Engineer: The target is a DUF2141 domain-containing protein from Flavobacteriales: MFSGYSQSIKNKHSLNITVTNFKNTKGSLRVCITDQKNNFLKDCLFSQIVSIEDDNVSLSFENLKNGTYAVSVYHDENNNGILETSGLFGFPSEPFGFSKNPSVRFGPPSFKKSAIIVNNDKNITIKLN

The starting nanobody, numbered sequentially along its chain, is: QVQLVESGGGLVQAGGSLRLSCAASGRTSSILRMGWFRQAPGKEREFVAAISWSGGTTYYADSVKGRFTISRDNAKNTVYLQMNSLKPEDTAVYYCAAKLRIPEDASPFDWGVYWGQGTQVTVSS

Backbone model:
């Protein structure tokens, strides 16, 4: 359960996100934003599920107060709410991405490498891996 | 969490042999399998070999079958890769990987895979 989600103390800024590099338009894009290192990749401050109409998806998180945020996304191709994995080591088989497009060569990135400072309206692009 | 330390890389002439080792420390009781990946310059990382911790089932990429042998010593939390009949195309950084059991409350981005820092293998013609 999100604490203080829709009742951010201040309605300050929009974070506009464009997600690119879709392999197909099946299923949906699942989007999670968090403002805390300890919740990164575990819990969302806010989240969205967005339909994929073409090879780009645009979405916004509104009313974000000044702060540091990280965004994680994955293309949930079969709409089961799970990042699918495959193979002997269980690597992700569905596309995923993070704000700032950090390296994912050795697993998911840190909050610090993904974090963006929101102190005005922001536009970011996340490329799916 | 687990730390992996590779050793045994080096320079060898074509047709030669090397033996790689990878020792795991930390939360080793959760290891499900261990294995080796490699990455040549300008290429994507590719699977080489793996071994299940329980049962000892082995897996090999087609390009190394018959030449490489993976084995394990569970008491030492160590896997070995015996590389025979080495070819110049085997030149790469070899990475040890461990797949650990994932906690039931893990996020979708916790793949349970840990990596070593890599060891260079260079095969000269």
């Amino acid at each position: 359960m999100f604490s203080g989600y829709s009742q951010s103390i201040k309605n300050k800024h929009s974070l506009n996100i464009t997600v690119t590099n879709f392999k197909n338009t099946k299923g949906s894009l699942r989007v999670c934003i968090t403002d805390q290192k300890n919740n990164f990749l575990k819990d969302c401050l806010f989240s969205q599920i967005v339909s994929i109409e073409d090879d780009n998806v645009s979405l916004s998180f509104e009313n974000l107060k000044n702060g540091t945020y990280a965004v994680s996304v994955y293309h949930d191709e079969n709409n089961n709410g799970i990042l699918e994995t495959s193979g002997l080591f269980g690597f992700p088989s569905e596309p995923f991405g993070f704000s700032k497009n950090p390296s994912v060569r050795f697993g998911p990135p840190s909050f610090k490498k993904s974090a963006i400072i929101v102190n005005n309206d922001k536009n970011i692009t996340i490329k799916l891996n | 969490q687990v730390q992996l330390v590779e050793s045994g890389g080096g320079l060898v002439q074509a047709g030669g042999s090397l033996r790689l080792s990878c020792a795991a420390s930390g939360r080793t009781s959760s290891i499900l399998r261990m294995g080796w990946f490699r990455q040549a310059p300008g290429k994507e990382r590719e699977f080489v070999a793996a071994i299940s911790w329980s049962g000892g089932t082995t897996y090999y990429a087609d390009s190394v079958k018959g030449r490489f042998t993976i084995s394990r010593d569970n008491a030492k939390n160590t896997v070995y890769l015996q590389m025979n009949s080495l070819k110049p195309e085997d030149t790469a950084v070899y990475y040890c990987a461990a797949k650990l059991r994932i906690p039931e409350d893990a996020s979708p981005f916790d793949w349970g895979v840990y990596w070593g820092q890599g060891t260079q293998v260079t095969v000269s013609s």

Analyst: All structures, gains, losses and neutral results here are computed estimates, not measurements.

Engineer: The first step combines Gly35Tyr, Ser107Leu and Pro108Trp in the binder. Gly35 grazes target Phe89, Ser107 touches target Leu41 and hydrogen-bonds to its backbone, and Pro108 rests on target Tyr74. How does this variant fare against the start?

Analyst: It is predicted to fare worse, so the start remains the current lead. No reliable bound arrangement emerges, and the loss cannot be assigned to any one swap.

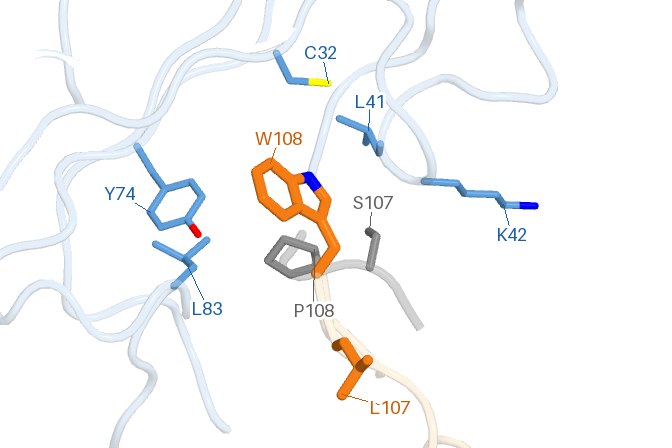
Pro108Trp and Ser107Leu are overlaid on the earlier pose near target Leu41, Lys42 and Tyr74, with old side chains gray, new ones orange and target residues blue. These views use one predicted model apiece and draw its polar contacts as dashes; the text counts only contacts that most of the models share.

Engineer: Binder Phe109, in the CDR3 loop, sits among target Leu41, Ser72, Val73, Tyr74, Leu83, Phe96 and Phe98. If Phe109Trp were the only difference, would binding stay the same?

Analyst: No, predicted binding increases, and this becomes the current lead. Trp109 keeps those neighbours and adds target Pro108, while binder Ser107 loses its packing against target Leu41. The larger ring probably fills this mostly hydrophobic pocket more completely.

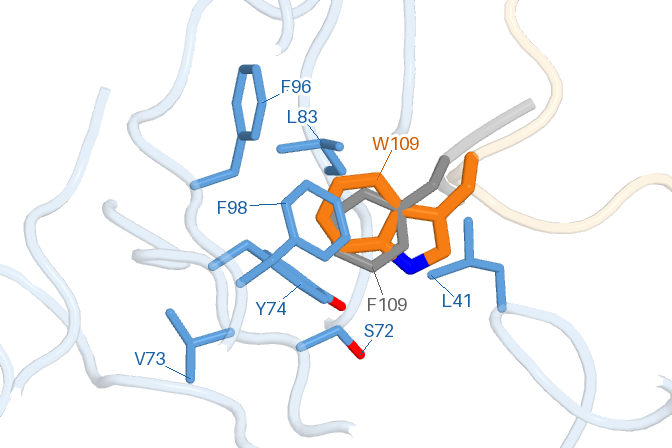
Phe109Trp is shown among target Leu41, Tyr74, Leu83, Phe96 and Phe98.

Engineer: Binder Arg33, in CDR1, touches target Leu88 and Phe89 and hydrogen-bonds to the Leu88 backbone. In CDR3, Asp105 has no steady target contact, and Val113 lies against target Phe89 and Phe91. What is expected from Arg33Ile, Asp105Gly and Val113Ile together?

Analyst: Probably improved binding, and all three carry forward. Both isoleucines keep their predecessors' packing partners, the hydrogen bond goes, and Gly105 makes no steady contact. Extra hydrophobic surface may suit this greasy target loop, but the step isolates no single cause.

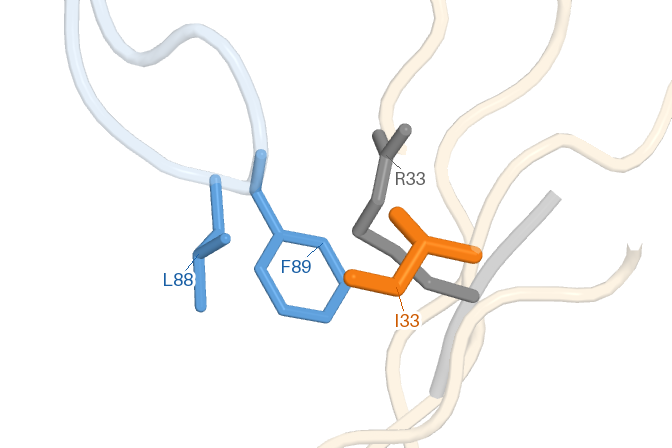
Arg33Ile is shown beside target Leu88 and Phe89.

Engineer: Consider Ser107Leu alone, replacing the binder serine that hydrogen-bonds to the backbone of target Leu41. Does it raise, lower or preserve binding?

Analyst: It lowers predicted binding, so serine stays. Leucine leans on target Lys42 instead. Its side chain cannot form a hydrogen bond, and the new packing apparently does not repay that loss.

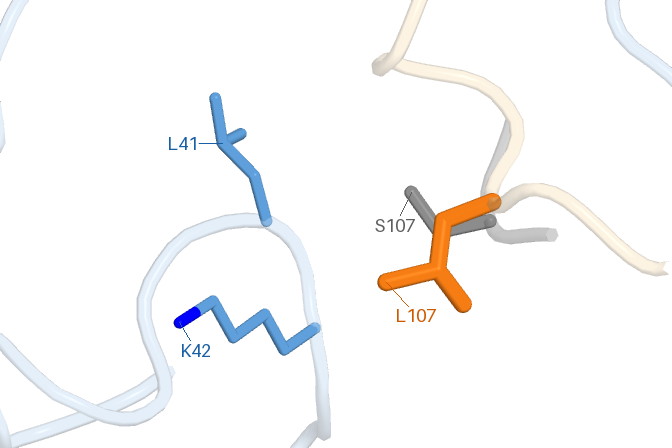
Ser107Leu is shown with target Leu41 and Lys42.

Engineer: Binder Pro108 rests on target Tyr74. How does Pro108Met fare against the current lead?

Analyst: It fares better in the predictions and is kept. Met108 reaches target Ile82 and Leu83 as well as Tyr74, although binder Trp109 loses touch with target Ser72 and Val73. The flexible, nonpolar side chain plausibly covers more of the hydrophobic patch beside the pocket.

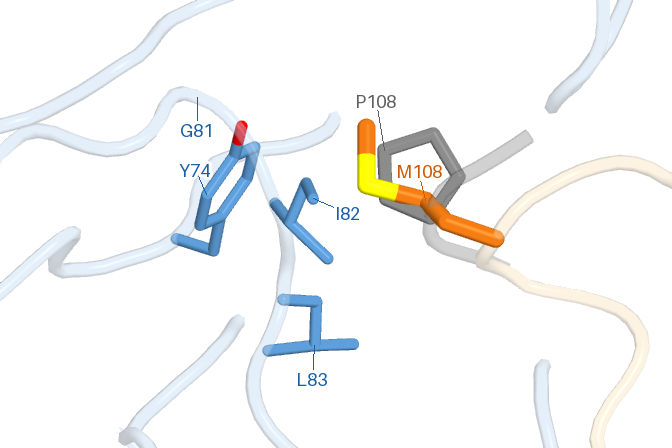
Pro108Met is shown near target Tyr74, Gly81, Ile82 and Leu83.

Engineer: Binder Tyr59, in CDR2, lies against target Leu88. With Tyr59Leu as the only difference, would binding remain the same?

Analyst: No, it is predicted to decrease, so tyrosine stays. Leu59 only brushes target Leu88. A broad aromatic ring seems to offer reach and surface that the shorter leucine lacks.

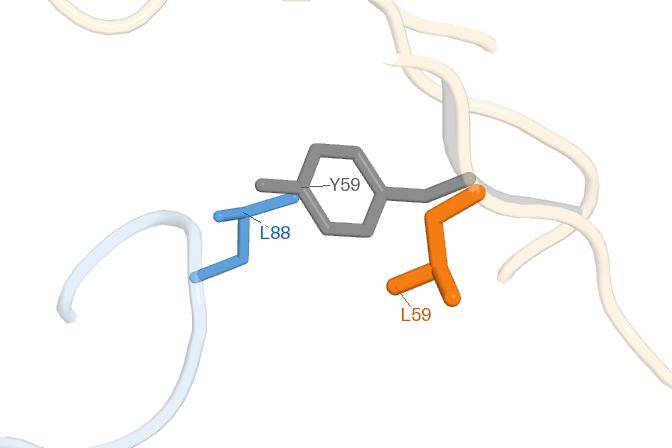
Tyr59Leu is shown next to target Leu88.

Engineer: Binder Met108 touches target Tyr74, Ile82 and Leu83. What is the expected outcome of Met108Val?

Analyst: Probably unchanged binding, and the current lead keeps methionine. Valine holds target Tyr74 and Leu83 but not Ile82. Binder Trp109 regains target Ser72 and Val73, while binder Tyr95 loses its hydrogen bond to target Arg105. These shifts may offset one another, or reaching Ile82 may matter little.

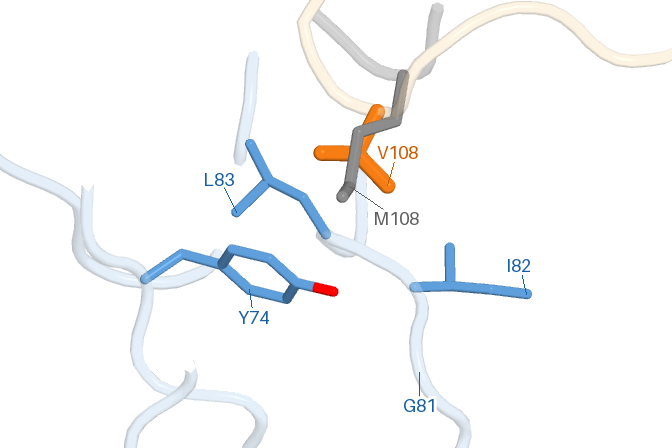
Met108Val is shown near target Tyr74, Ile82 and Leu83.

Engineer: Consider Met34Leu in CDR1, where the binder's methionine only skims target Phe89. Does it raise, lower or preserve binding?

Analyst: It roughly preserves predicted binding and is not adopted. Leucine makes similarly faint contact, so this conservative swap probably changes little that the target encounters.

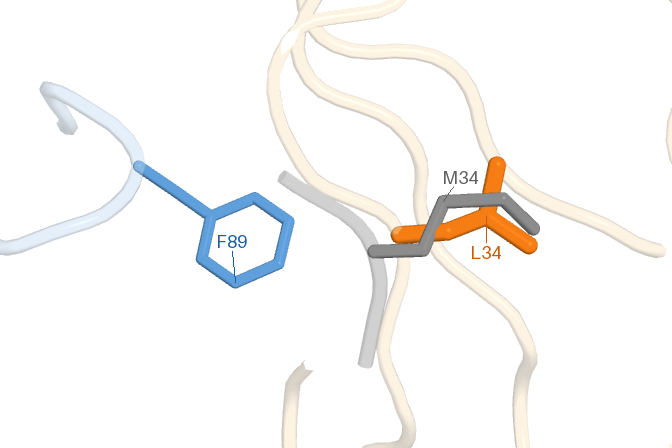
Met34Leu is shown with target Phe89.

Engineer: The next step joins Trp53Thr with two reversions, Met108Pro and Trp109Phe. Binder Trp53, in CDR2, has no steady target contact. Met108 touches target Tyr74, Ile82 and Leu83, and Trp109 touches target Leu41, Tyr74, Leu83, Phe96, Phe98 and Pro108. How does the variant fare?

Analyst: Far worse than the current lead, by prediction, so it is dropped. Thr53 has no steady contact either, and the proline retains only target Tyr74. Phe109 keeps the tryptophan's partners and adds target Ser72. Undoing two earlier gains is the likely cause, though Trp53Thr could contribute.

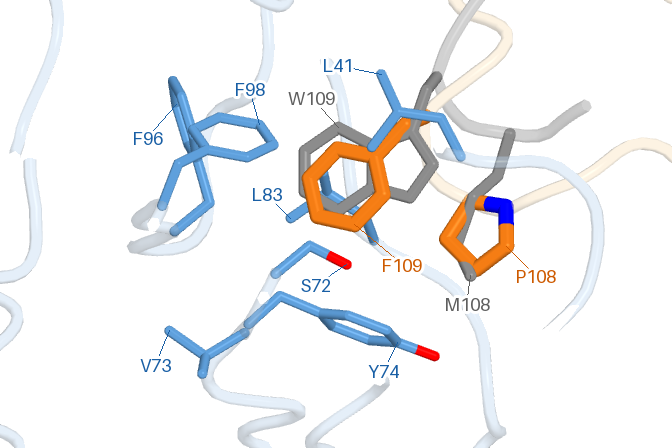
Trp109Phe and Met108Pro are shown among target Leu41, Tyr74, Leu83, Phe96 and Phe98.

Engineer: Back at binder Tyr59, which rests against target Leu88, would binding remain the same with only Tyr59Phe?

Analyst: Yes, computed binding is about the same, and Tyr59 stays. Phenylalanine maintains the Leu88 contact. Alongside the leucine result, this suggests that the ring matters and the hydroxyl is dispensable.

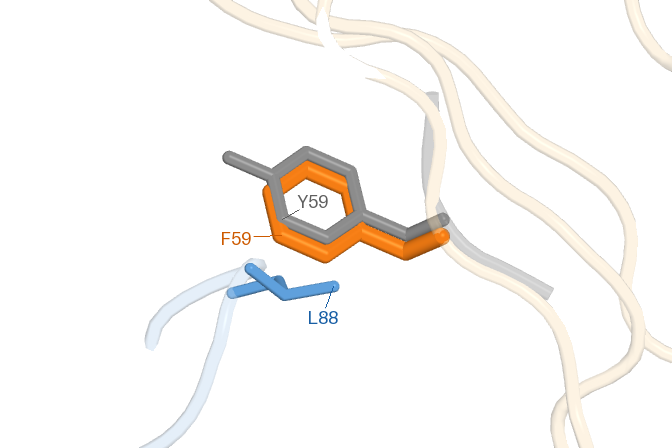
Tyr59Phe is shown beside target Leu88.

Engineer: Binder Tyr59 touches target Leu88, and Lys99 lies along target Phe89 and hydrogen-bonds to its backbone. Binder Trp111 meets target Leu83, Pro92, Phe96, Gly107 and Pro108. What is expected from Tyr59Thr, Lys99Asp and Trp111Ile?

Analyst: Probably greatly diminished binding, and none is kept. The variant has no dependable placement on the target, so its contacts are unknown. Removing two aromatic rings and replacing a long positive side chain with a short negative one could each hurt.

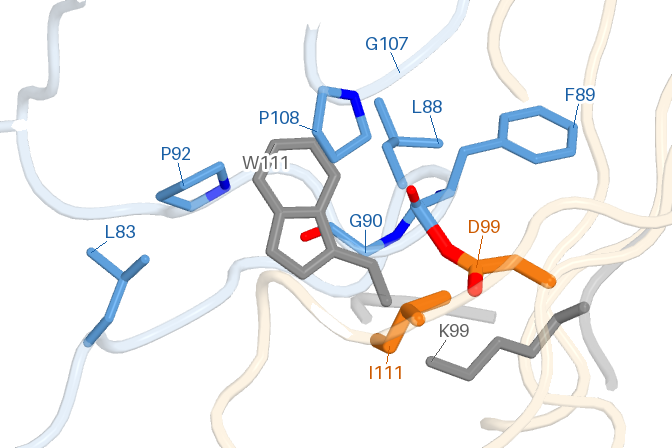
Trp111Ile and Lys99Asp are shown with target Leu83, Phe89, Pro92 and Pro108.

Engineer: Consider Gly35Asn, at the binder's CDR1 glycine that lightly touches target Phe89. Does it raise, lower or preserve binding?

Analyst: It lowers predicted binding sharply, so glycine stays. There is no trustworthy complex to inspect. One possibility is that having no side chain here leaves room for target Phe89, and asparagine intrudes on that space.

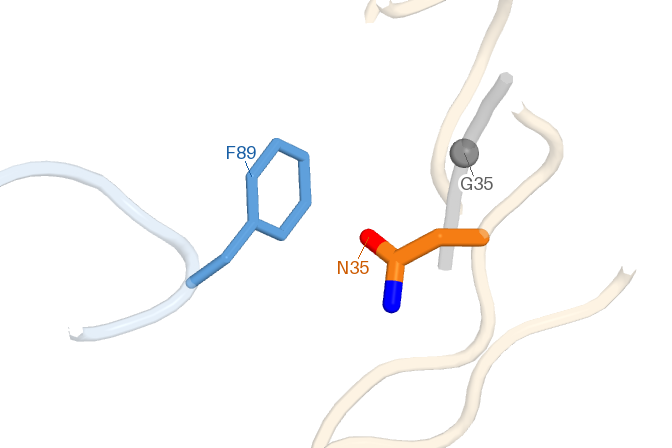
Gly35Asn is shown near target Phe89.

Engineer: Binder Trp109 occupies the pocket of target Leu41, Tyr74, Leu83, Phe96, Phe98 and Pro108. How does Trp109Phe alone fare against the current lead?

Analyst: It is predicted to fare far worse, and tryptophan stays. Phe109 loses target Tyr74, and binder Met108 loses target Ile82 and Leu83, although binder Ser107 gains packing against target Leu41 and Lys42. The bigger ring may both fill the pocket and help position its neighbour.

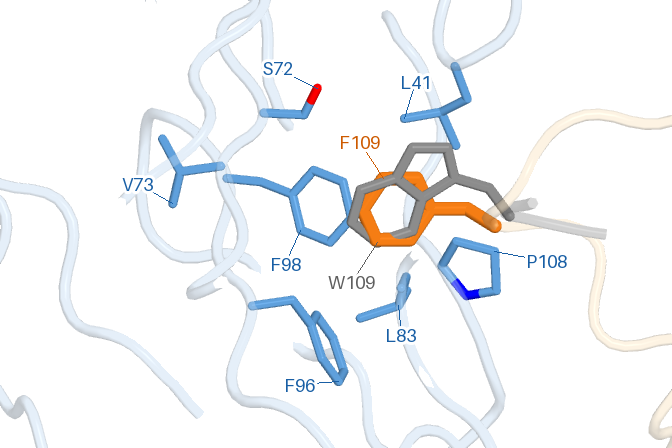
Trp109Phe is shown among target Leu41, Leu83, Phe96, Phe98 and Pro108.

Engineer: Binder Tyr59 contacts target Leu88, Lys99 touches target Phe89 and bonds to its backbone, and Ile113 meets target Phe89 and Phe91. Would binding hold steady with Tyr59Ser, Lys99Arg and Ile113Phe?

Analyst: No, modelled binding falls steeply, and the current lead stands. Ser59 has no steady contact, Arg99 still touches target Phe89 but bonds to the Leu88 backbone, and Phe113 keeps only target Phe91. Binder Tyr95 loses its bond to target Arg105, and binder Trp109 loses target Pro108. Binder Arg45 no longer sits near the like charge of Arg105, but any relief seems outweighed by a poorer fit. No single swap can be blamed.

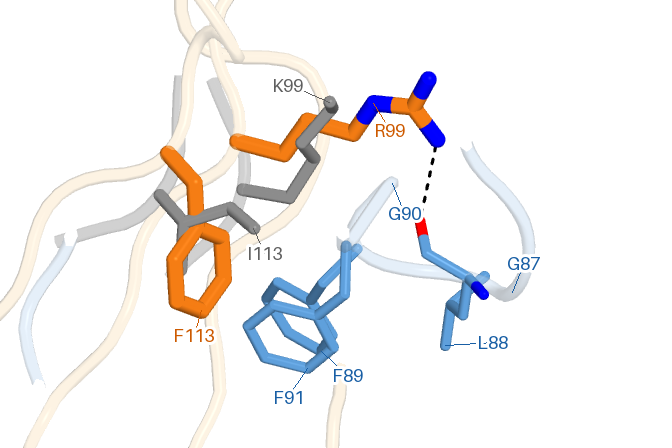
Ile113Phe and Lys99Arg are shown along target Leu88, Phe89, Gly90 and Phe91.

Engineer: Binder Trp111, in CDR3, spans target Leu83, Pro92, Phe96, Gly107 and Pro108. What is the expected outcome of Trp111Tyr?

Analyst: Probably much weaker binding, so Trp111 remains. Tyrosine gives up target Phe96 and Gly107, and binder Trp109 loses target Pro108. Being aromatic is apparently insufficient here, as the site seems to need the breadth of tryptophan's fused rings.

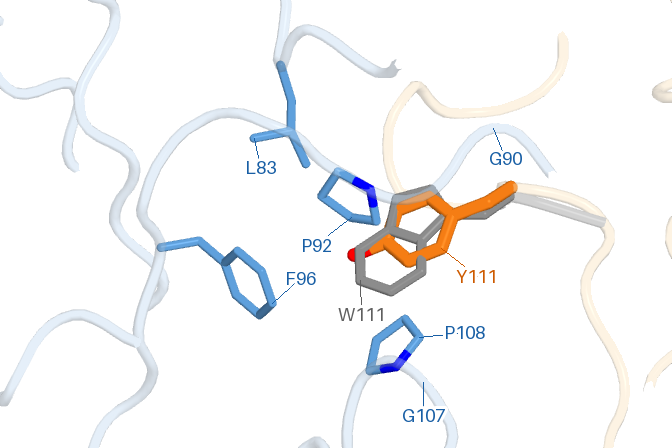
Trp111Tyr is shown with target Leu83, Pro92, Phe96, Gly107 and Pro108.

Engineer: Consider the reversion Ile33Arg, where the binder's isoleucine touches target Leu88 and Phe89. Does it raise, lower or preserve binding?

Analyst: It roughly preserves computed binding, and Ile33 stays. Arginine touches target Leu88 and restores the backbone hydrogen bond but lacks the Phe89 contact, perhaps an even trade. The earlier joint gain may therefore owe more to Asp105Gly or Val113Ile, though neither is isolated.

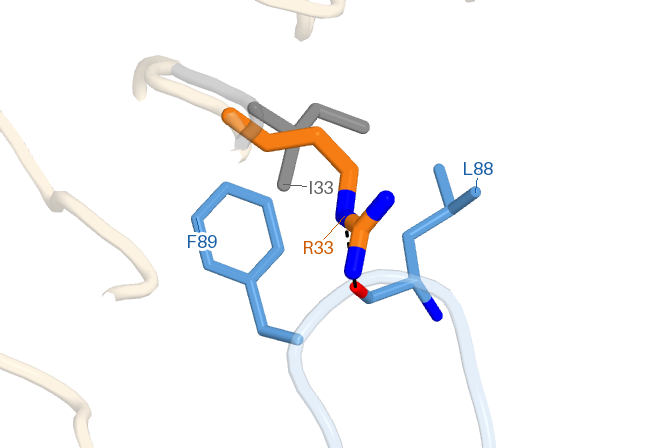
Ile33Arg is shown beside target Leu88 and Phe89.

Engineer: Binder Ala98, near the start of CDR3, makes only glancing contact with target Phe89. How does Ala98Pro fare?

Analyst: Far worse in the predictions, so alanine stays. No convincing bound arrangement is available to explain it. Proline restricts the backbone and removes an amide hydrogen, which could distort the base of the loop.

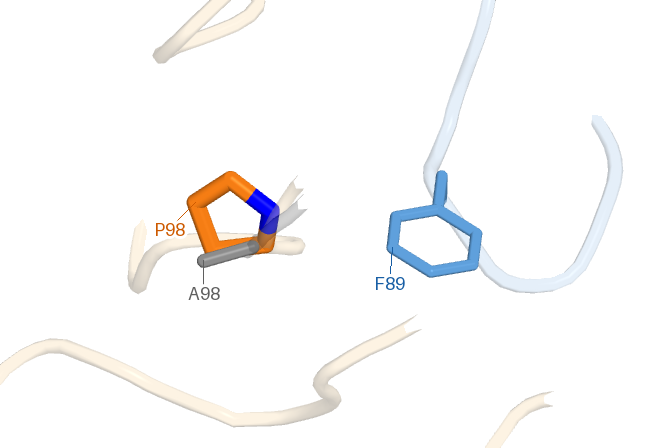
Ala98Pro is overlaid on the earlier pose near target Phe89.

Engineer: Binder Gly35 just grazes target Phe89. If Gly35Tyr were the only difference from the current lead, would binding remain the same?

Analyst: No, predicted binding drops greatly, and glycine is retained. As with asparagine, the binder cannot be placed reliably, consistent with a lack of room for either side chain. This swap may also have contributed to the loss in the first step.

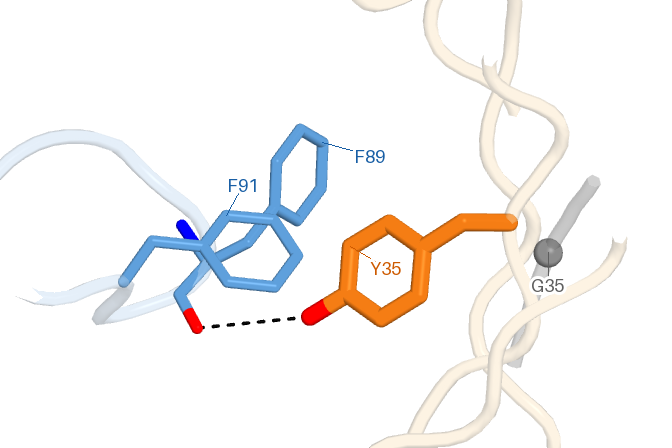
Gly35Tyr is shown with target Phe89 and Phe91.

Engineer: Which design comes out best overall?

Analyst: The current lead, carrying Arg33Ile, Asp105Gly, Pro108Met, Phe109Trp and Val113Ile, is predicted to bind far better than the start, with a confidently modelled interface. Its sequence is: QVQLVESGGGLVQAGGSLRLSCAASGRTSSILIMGWFRQAPGKEREFVAAISWSGGTTYYADSVKGRFTISRDNAKNTVYLQMNSLKPEDTAVYYCAAKLRIPEGASMWDWGIYWGQGTQVTVSS

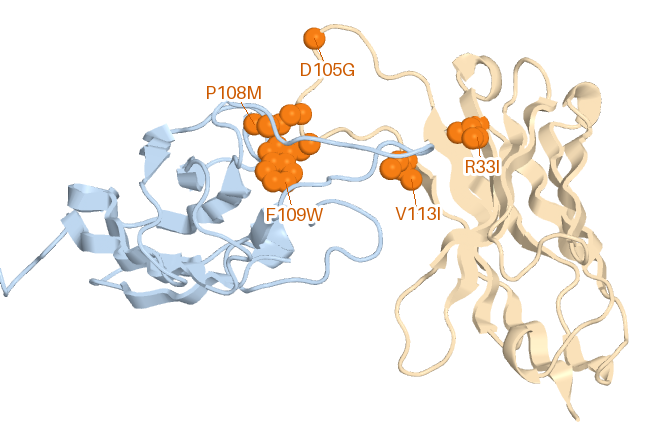
The whole final complex is shown with the target pale blue, the binder pale orange and side chains that differ from the start as orange spheres.

Engineer: What does this target want from a binder?

Analyst: The predictions favor broad hydrophobic packing from CDR3. Tryptophan is preferred at binder position 109, among target Leu41, Tyr74, Phe96 and Phe98, and at 111, across target Pro92, Phe96 and Gly107. Binder position 108 suits methionine or valine, both of which reach target Leu83, while 107 favors serine bonding to the backbone of target Leu41.

Around the target's Leu88, Phe89 and Phe91, they favor an aromatic ring at binder position 59 and glycine at 35, while 33 accepts isoleucine or arginine. Binder Lys99 and Ile113 also hold this loop, but they change only alongside other swaps, so their individual needs are uncertain. The binder's framework contributes too, though its preferences are untested: Phe37, Phe47 and Trp115 meet the same loop, and Gln39, Arg45 and Tyr95 hydrogen-bond to target Arg105.

In the binder, the predictions argue against smaller rings at 109 or 111, leucine at 59 or 107, asparagine or tyrosine at 35, and proline at 98.